A nanobody against a Melainabacteria transcriptional regulator

The starting design is a nanobody that sits against helices and loops of a transcriptional regulator from an unclassified Candidatus Melainabacteria organism. All structures and outcomes here are computed, and none has been measured.

Target: MKISSQEEYGLRCLLQVARLTSKGELASLEGIANAEHISSDYAAKLLTVLRQTNLVESVRGKNGGYKLTKLPETIYLDEVIRHLSGELFETESCQQFTGNDSKCVHISCCSIRSVWLSISQILFGILKKITLKDLMQKEDILTKYLKNDLSLAS

Starting nanobody: QVQLVESGGGLVQAGDSLRLACAASGIGDSEYRVGWFRQAPGKEREYIARILDDGSGQYYADSVKGRYTISRDNAKNTAYLQMNSLKPEDTANYYCAANVYDKSKRRYGFRQYWGQGTQVTVSS

This is the structural model for those sequences.
Amino acid sequence: MKISSQEEYGLRCLLQVARLTSKGELASLEGIANAEHISSDYAAKLLTVLRQTNLVESVRGKNGGYKLTKLPETIYLDEVIRHLSGELFETESCQQFTGNDSKCVHISCCSIRSVWLSISQILFGILKKITLKDLMQKEDILTKYLKNDLSLAS
Amino acid sequence: QVQLVESGGGLVQAGDSLRLACAASGIGDSEYRVGWFRQAPGKEREYIARILDDGSGQYYADSVKGRYTISRDNAKNTAYLQMNSLKPEDTANYYCAANVYDKSKRRYGFRQYWGQGTQVTVSS
């Protein structure tokens, strides 16, 4: 399973906003786009999704931008990913990958679907252990935290 | 309407132990994720600990690791914070906060409910 561009850059945009908010600063649209090496239009799309979830708010004016509306320790990564991508493994996947037919030949009992559902459950089981605050740490600190403190399977 | 009520605060001496409780009402049989935070006078609110909805994971801030234990009793919709080896710097107003599973949307979302806080004062 791959992390989509929207999930990856949506999360990166959220992190930019969170880090600046922790310093008492606003994150400008252009600053976010430049820091993440994406277009301003794409960053605006991602920030619109994040605003609709009430995770960020915009502040108008000359020195306006975006700020985080909730404590990063209260923002769980499984919920962030769900809002950025929607449901990862729905029965609609079988309708999307039908080969030459209008419906997947395995729609009633699909071993491939069962594997994807199991992987999704494991993924979200890990993500629910992680908060936005955890992601704001340096990578080496986060890696030790994920392995040792969150009791992730070795 | 979801409500969280903290209890168990008080005045204790350094080295003492204290157990805080966070009772949740208005959640029915919904799952919820809960954490403890504190705010000392003149300081920003500090994360302390959190526990997963099924109790399978407990996580702590470095400042309290090894001294505090978070637990929950889902039959009573209550979370607990056992605080051992208390120090004067642990003096603060202690809050619990929760994200509650929304069955109609089949997700938690990001709304967080806060208790009113319970004061813990540790004298030297």

In sequential numbering, the nanobody's CDR2 lies by target Lys128, Lys129 and Tyr145, its CDR1 reaches Asp78, and its CDR3 covers Glu79. Framework residues Phe37, Tyr47 and Trp114 rest on a target patch of Leu71, Glu73 and Thr74. Mutations are always made to the best nanobody so far, the parent.

The first design carries R50Y and L52E in CDR2. Arg50 lies on target Tyr76 and Thr131, pairs with Asp134, and hydrogen-bonds to Tyr145 and the Lys129 backbone, while Leu52 touches target Lys128. The design is predicted to bind far worse. It has no reliable placement, perhaps because tyrosine cannot reproduce arginine's polar network.

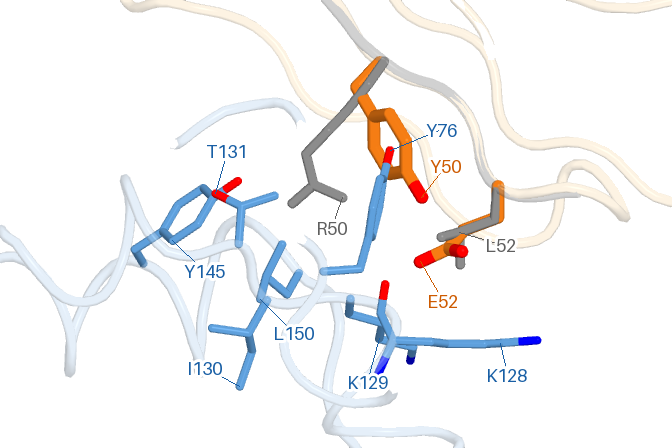
R50Y and L52E overlaid on the parent's pose near target Tyr76, Lys128 and Tyr145, with old side chains gray, new ones orange and target residues blue. Throughout, dashed lines are the polar contacts of just the one model drawn; the text follows the consensus of the predictions, so the two can differ.

R33D alters a CDR1 arginine that touches target Tyr76 and pairs with Asp78. With it, F110Y alters a CDR3 ring nestled among target residues including Leu55, Ile75 and Val80. Together they are predicted to diminish binding greatly, leaving the pose uncertain. Repulsion from target Asp78 or a hydroxyl in greasy surroundings could be responsible.

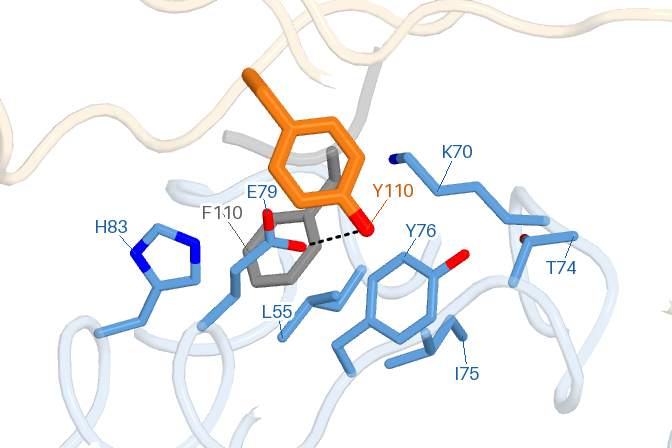
F110Y beside target Leu55, Ile75 and Glu79.

Next come Y59H, where the CDR2 tyrosine rests on target Lys129 and Leu150, and G109Y, where the CDR3 backbone hydrogen-bonds to target Glu79. This design is predicted to bind better and becomes the parent. The nanobody shifts: His59 meets target Tyr145, and Tyr109 grazes target His83. Arg33 gains a salt bridge to target Glu79, Leu52 reaches target Tyr76, and Asn99 bonds to the target's Thr74 backbone, though Arg50 and Lys65 lose their salt bridges. The benefit may lie in this resettling.

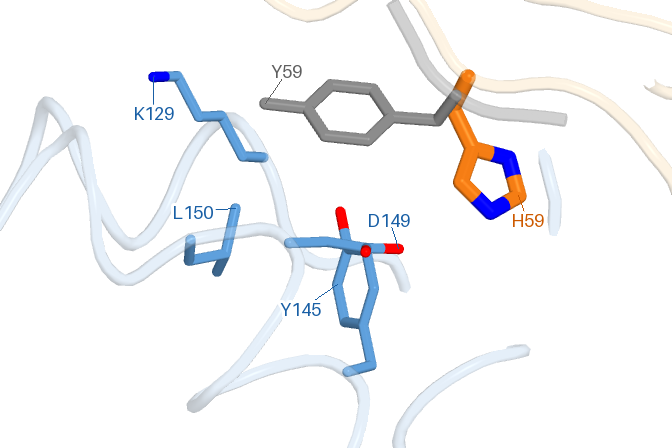
Y59H near target Lys129, Tyr145 and Leu150.

In CDR3, Y108T and F110K replace rings that respectively brush target His83 and lean on Glu79. The pair is predicted to diminish binding. Thr108 remains peripheral, Lys110 finds no lasting partner, and Asn99 loses a hydrogen bond to target Glu79, suggesting contact surrendered without compensation.

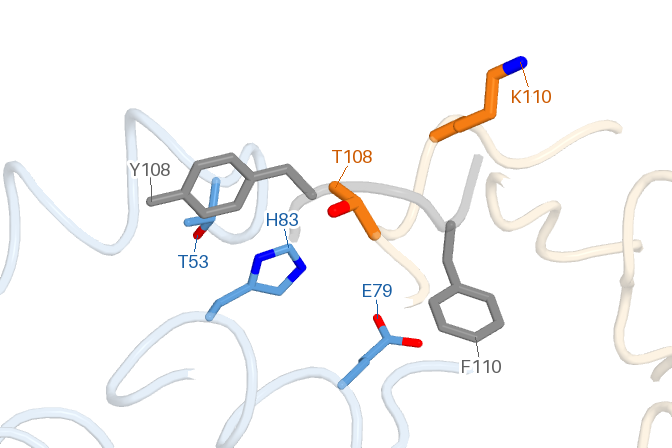
Y108T and F110K with target Thr53, Glu79 and His83.

D54R reverses a CDR2 charge paired with target Lys128, while Y108F removes the hydroxyl from the ring near target His83. The result is predicted to bind much worse, with no trustworthy pose. Repulsion between arginine and lysine is a plausible cause.

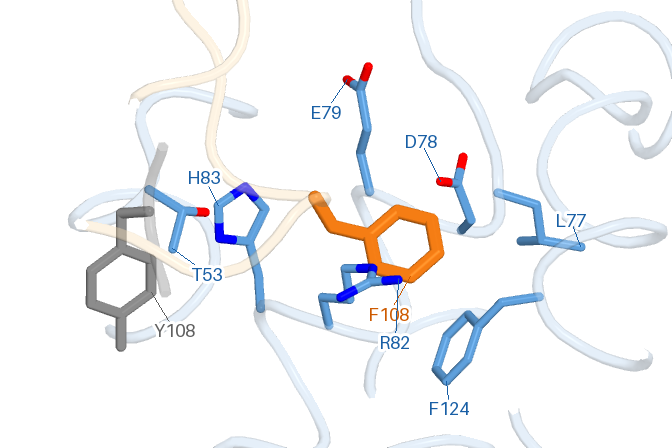
Y108F overlaid on the parent's pose near target Glu79, Arg82 and His83.

G57Y adds a side chain at a CDR2 position with no stable contact, and Y109L replaces the ring skimming target His83. These mutations are predicted to boost binding and are kept. Tyr57 lies against target Lys129 and Leu150 and hydrogen-bonds to Tyr145, while Arg50 regains target Thr131 and Asp134. Leu109 makes little contact, so the new tyrosine seems the likelier contributor, though it is not tested alone.

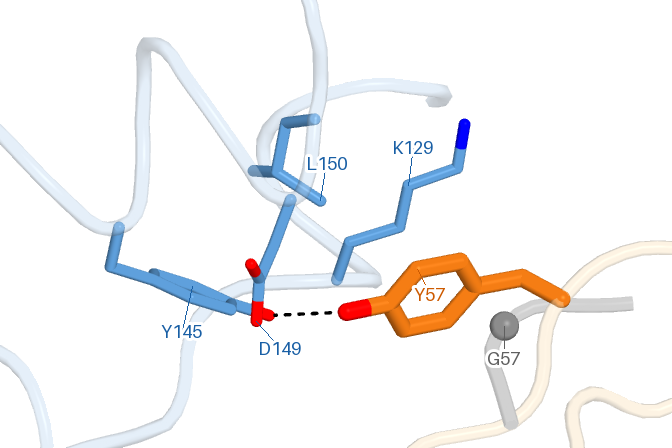
G57Y among target Lys129, Tyr145 and Leu150.

H59Y restores tyrosine where histidine touches target Tyr145, and Q112F replaces a CDR3 glutamine that contacts target Lys70 and hydrogen-bonds to Thr74. This design is predicted to bind far worse and cannot be placed with confidence. Trading a slender polar group for a bulky ring at 112 may contribute.

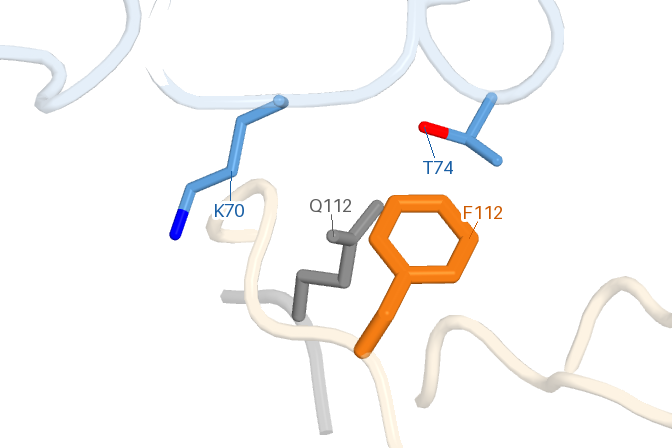
Q112F beside target Lys70 and Thr74.

Leu52 lies against target Lys128 and Lys129, while Arg107 in CDR3 only brushes target Gln52, Thr53 and His83. Combining L52R with R107K is predicted to diminish binding sharply. No dependable pose emerges, possibly because Arg52 brings positive charge to the lysines.

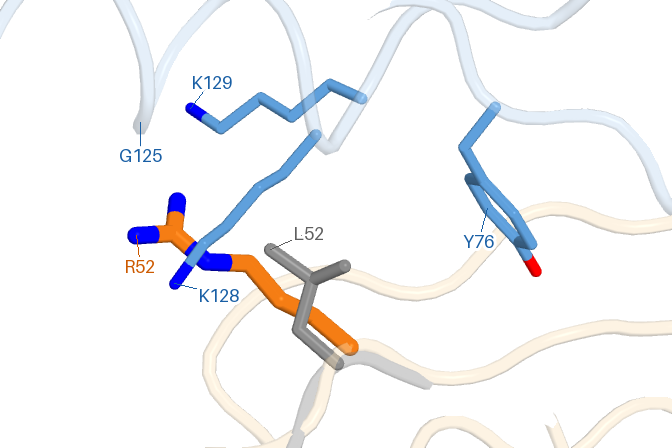
L52R near target Tyr76, Lys128 and Lys129.

L52F enlarges the same leucine, and N99Y replaces a CDR3 asparagine that touches target Tyr76 and bonds to Glu79 and the Thr74 backbone. The nanobody is predicted to bind much worse. Its placement is unresolved, and either ring may be too large for its site.

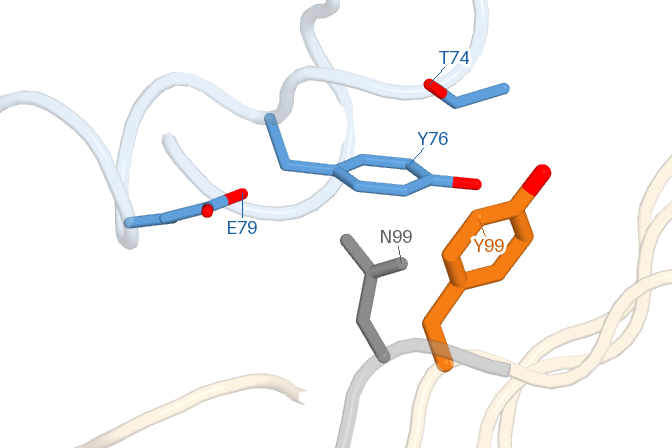
N99Y with target Thr74, Tyr76 and Glu79.

L52E puts an acid by the target lysines, while Y57I removes the ring bonded to target Tyr145. The combination is predicted to diminish binding severely, and no clear pose is found. Any charge attraction apparently fails to repay the lost packing and hydrogen bonding.

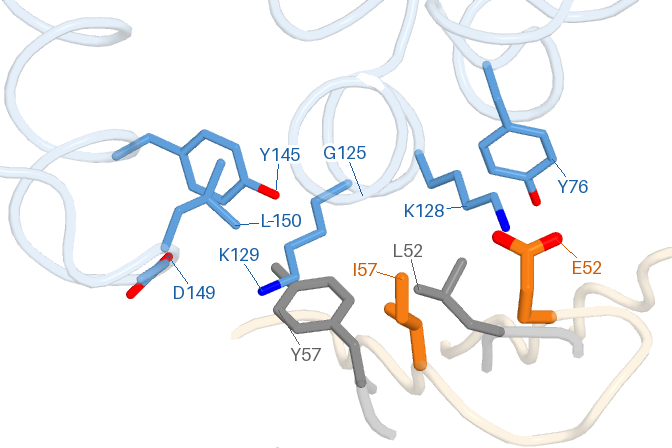
Y57I and L52E near target Lys128, Lys129 and Tyr145.

R50L and H59Q change residues that both contact target Tyr145, the arginine also pairing with Asp134. This design is predicted to bind far worse. It lacks a convincing pose, plausibly because leucine supplies neither arginine's charge nor its hydrogen bonds.

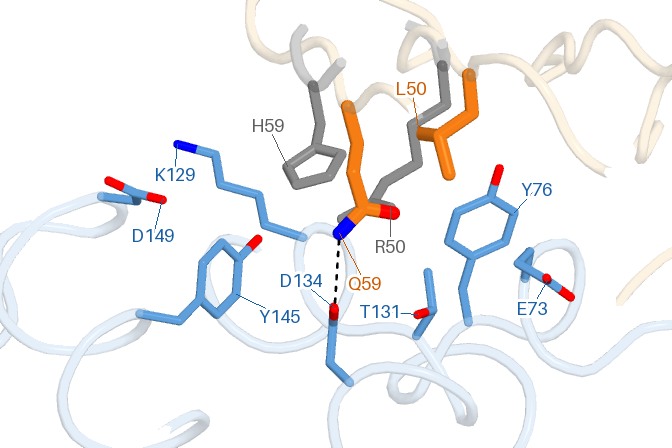
R50L and H59Q with target Lys129, Asp134 and Tyr145.

Another design joins H59Y, against target Tyr145, with Y108V, at the edge of target His83. It is predicted to bind worse. Both positions keep their partners, so the contacts do not explain the decline.

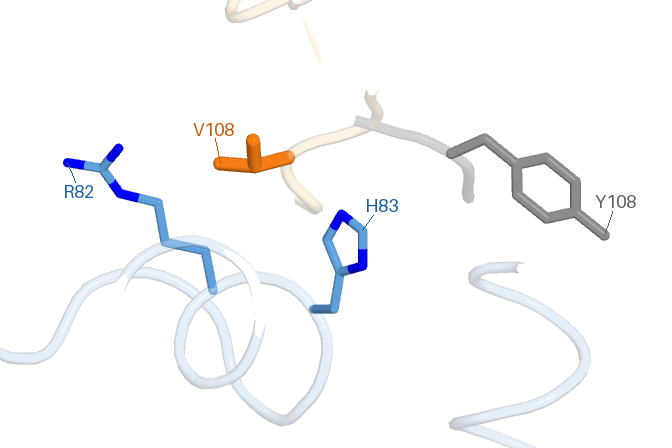
Y108V near target Arg82 and His83, with the parent overlaid on the new pose.

Y57F deletes the hydroxyl of the tyrosine bonded to target Tyr145, and H59Y enlarges the neighboring ring on that same residue. These changes are predicted to diminish binding. Both rings touch Tyr145, but the hydrogen bond from position 57 is gone, which may explain part of the loss.

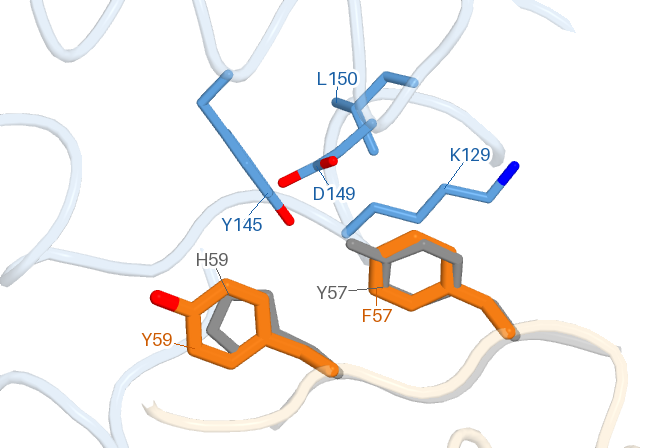
Y57F and H59Y beside target Lys129, Tyr145 and Leu150.

R107T shortens the arginine grazing target Thr53 and His83, and F110N replaces the ring on target Glu79. The design is predicted to bind better, and both mutations carry forward. Thr107 hydrogen-bonds to target Glu79 and His83, and the Tyr108 backbone also bonds to Glu79. Asn110 makes scant contact, but Leu109 now fits closely against the target. A reseated CDR3 seems to outweigh the bonds to Glu79 that Arg33 and Asn99 give up.

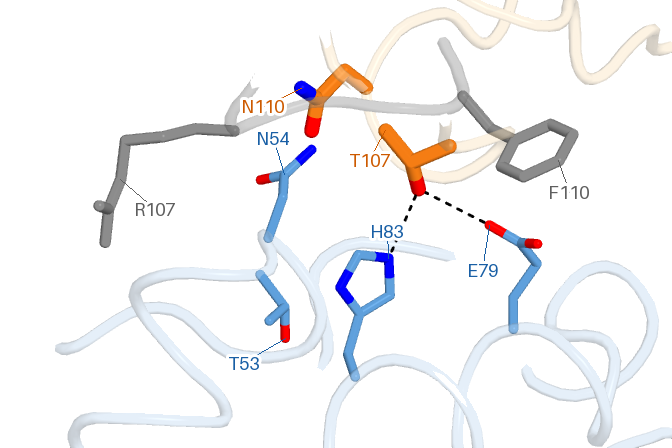
R107T and F110N near target Thr53, Asn54, Glu79 and His83, with the parent overlaid on the new pose.

L109H changes that leucine, which contacts target Thr53, Leu55, Glu79 and His83, and Q112L replaces the glutamine bonded to target Thr74. The pair is predicted to diminish binding. His109 retains only a backbone bond to target Lys70, Leu112 packs without hydrogen bonding, and Thr107 and Tyr108 lose their bonds to target Glu79. New contacts from nanobody Asp54 and Asn99 apparently do not compensate.

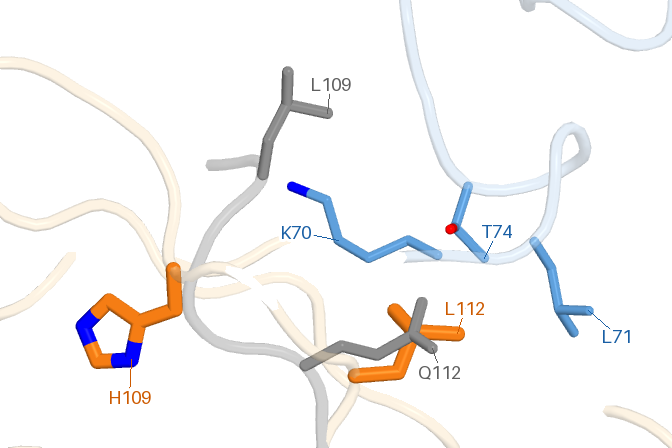
L109H and Q112L near target Lys70, Leu71 and Thr74, with the parent overlaid on the new pose.

The best design therefore carries G57Y, Y59H, R107T, G109L and F110N. It is predicted to bind far better than the start, with a confidently modelled interface.

Final nanobody: QVQLVESGGGLVQAGDSLRLACAASGIGDSEYRVGWFRQAPGKEREYIARILDDGSYQHYADSVKGRYTISRDNAKNTAYLQMNSLKPEDTANYYCAANVYDKSKRTYLNRQYWGQGTQVTVSS

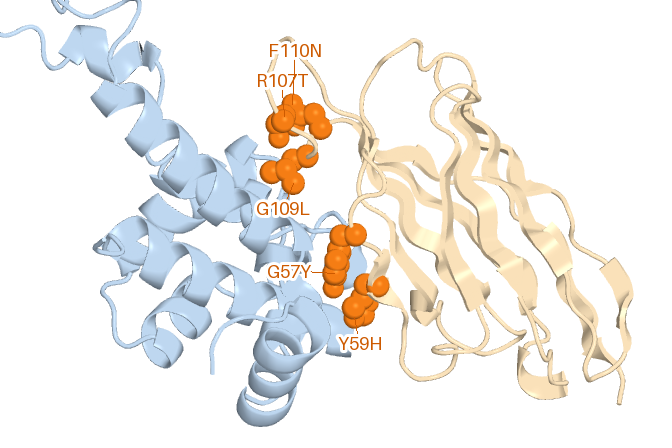
The final complex, with the target pale blue, the nanobody pale orange and side chains that differ from the start as orange spheres.

Because the mutations come in pairs, preferences at single positions remain inferences. The predictions favor arginines at nanobody positions 33 and 50, facing target Asp78 and Asp134, and a medium-sized nonpolar leucine at 52 beside target Lys128. Around target Tyr145, they favor a hydrogen-bonding tyrosine at 57 and histidine at 59. In CDR3, they favor a small polar threonine at 107 for target Glu79 and His83, tyrosine at 108, leucine at 109 against target Leu55, and amides at 99 and 112 for target Thr74. The aromatic framework contacts persist, untested by mutation. Designs are predicted to bind worse when they set like charges together, replace Leu52, or exchange these hydrogen-bonding side chains for bulky or nonpolar ones.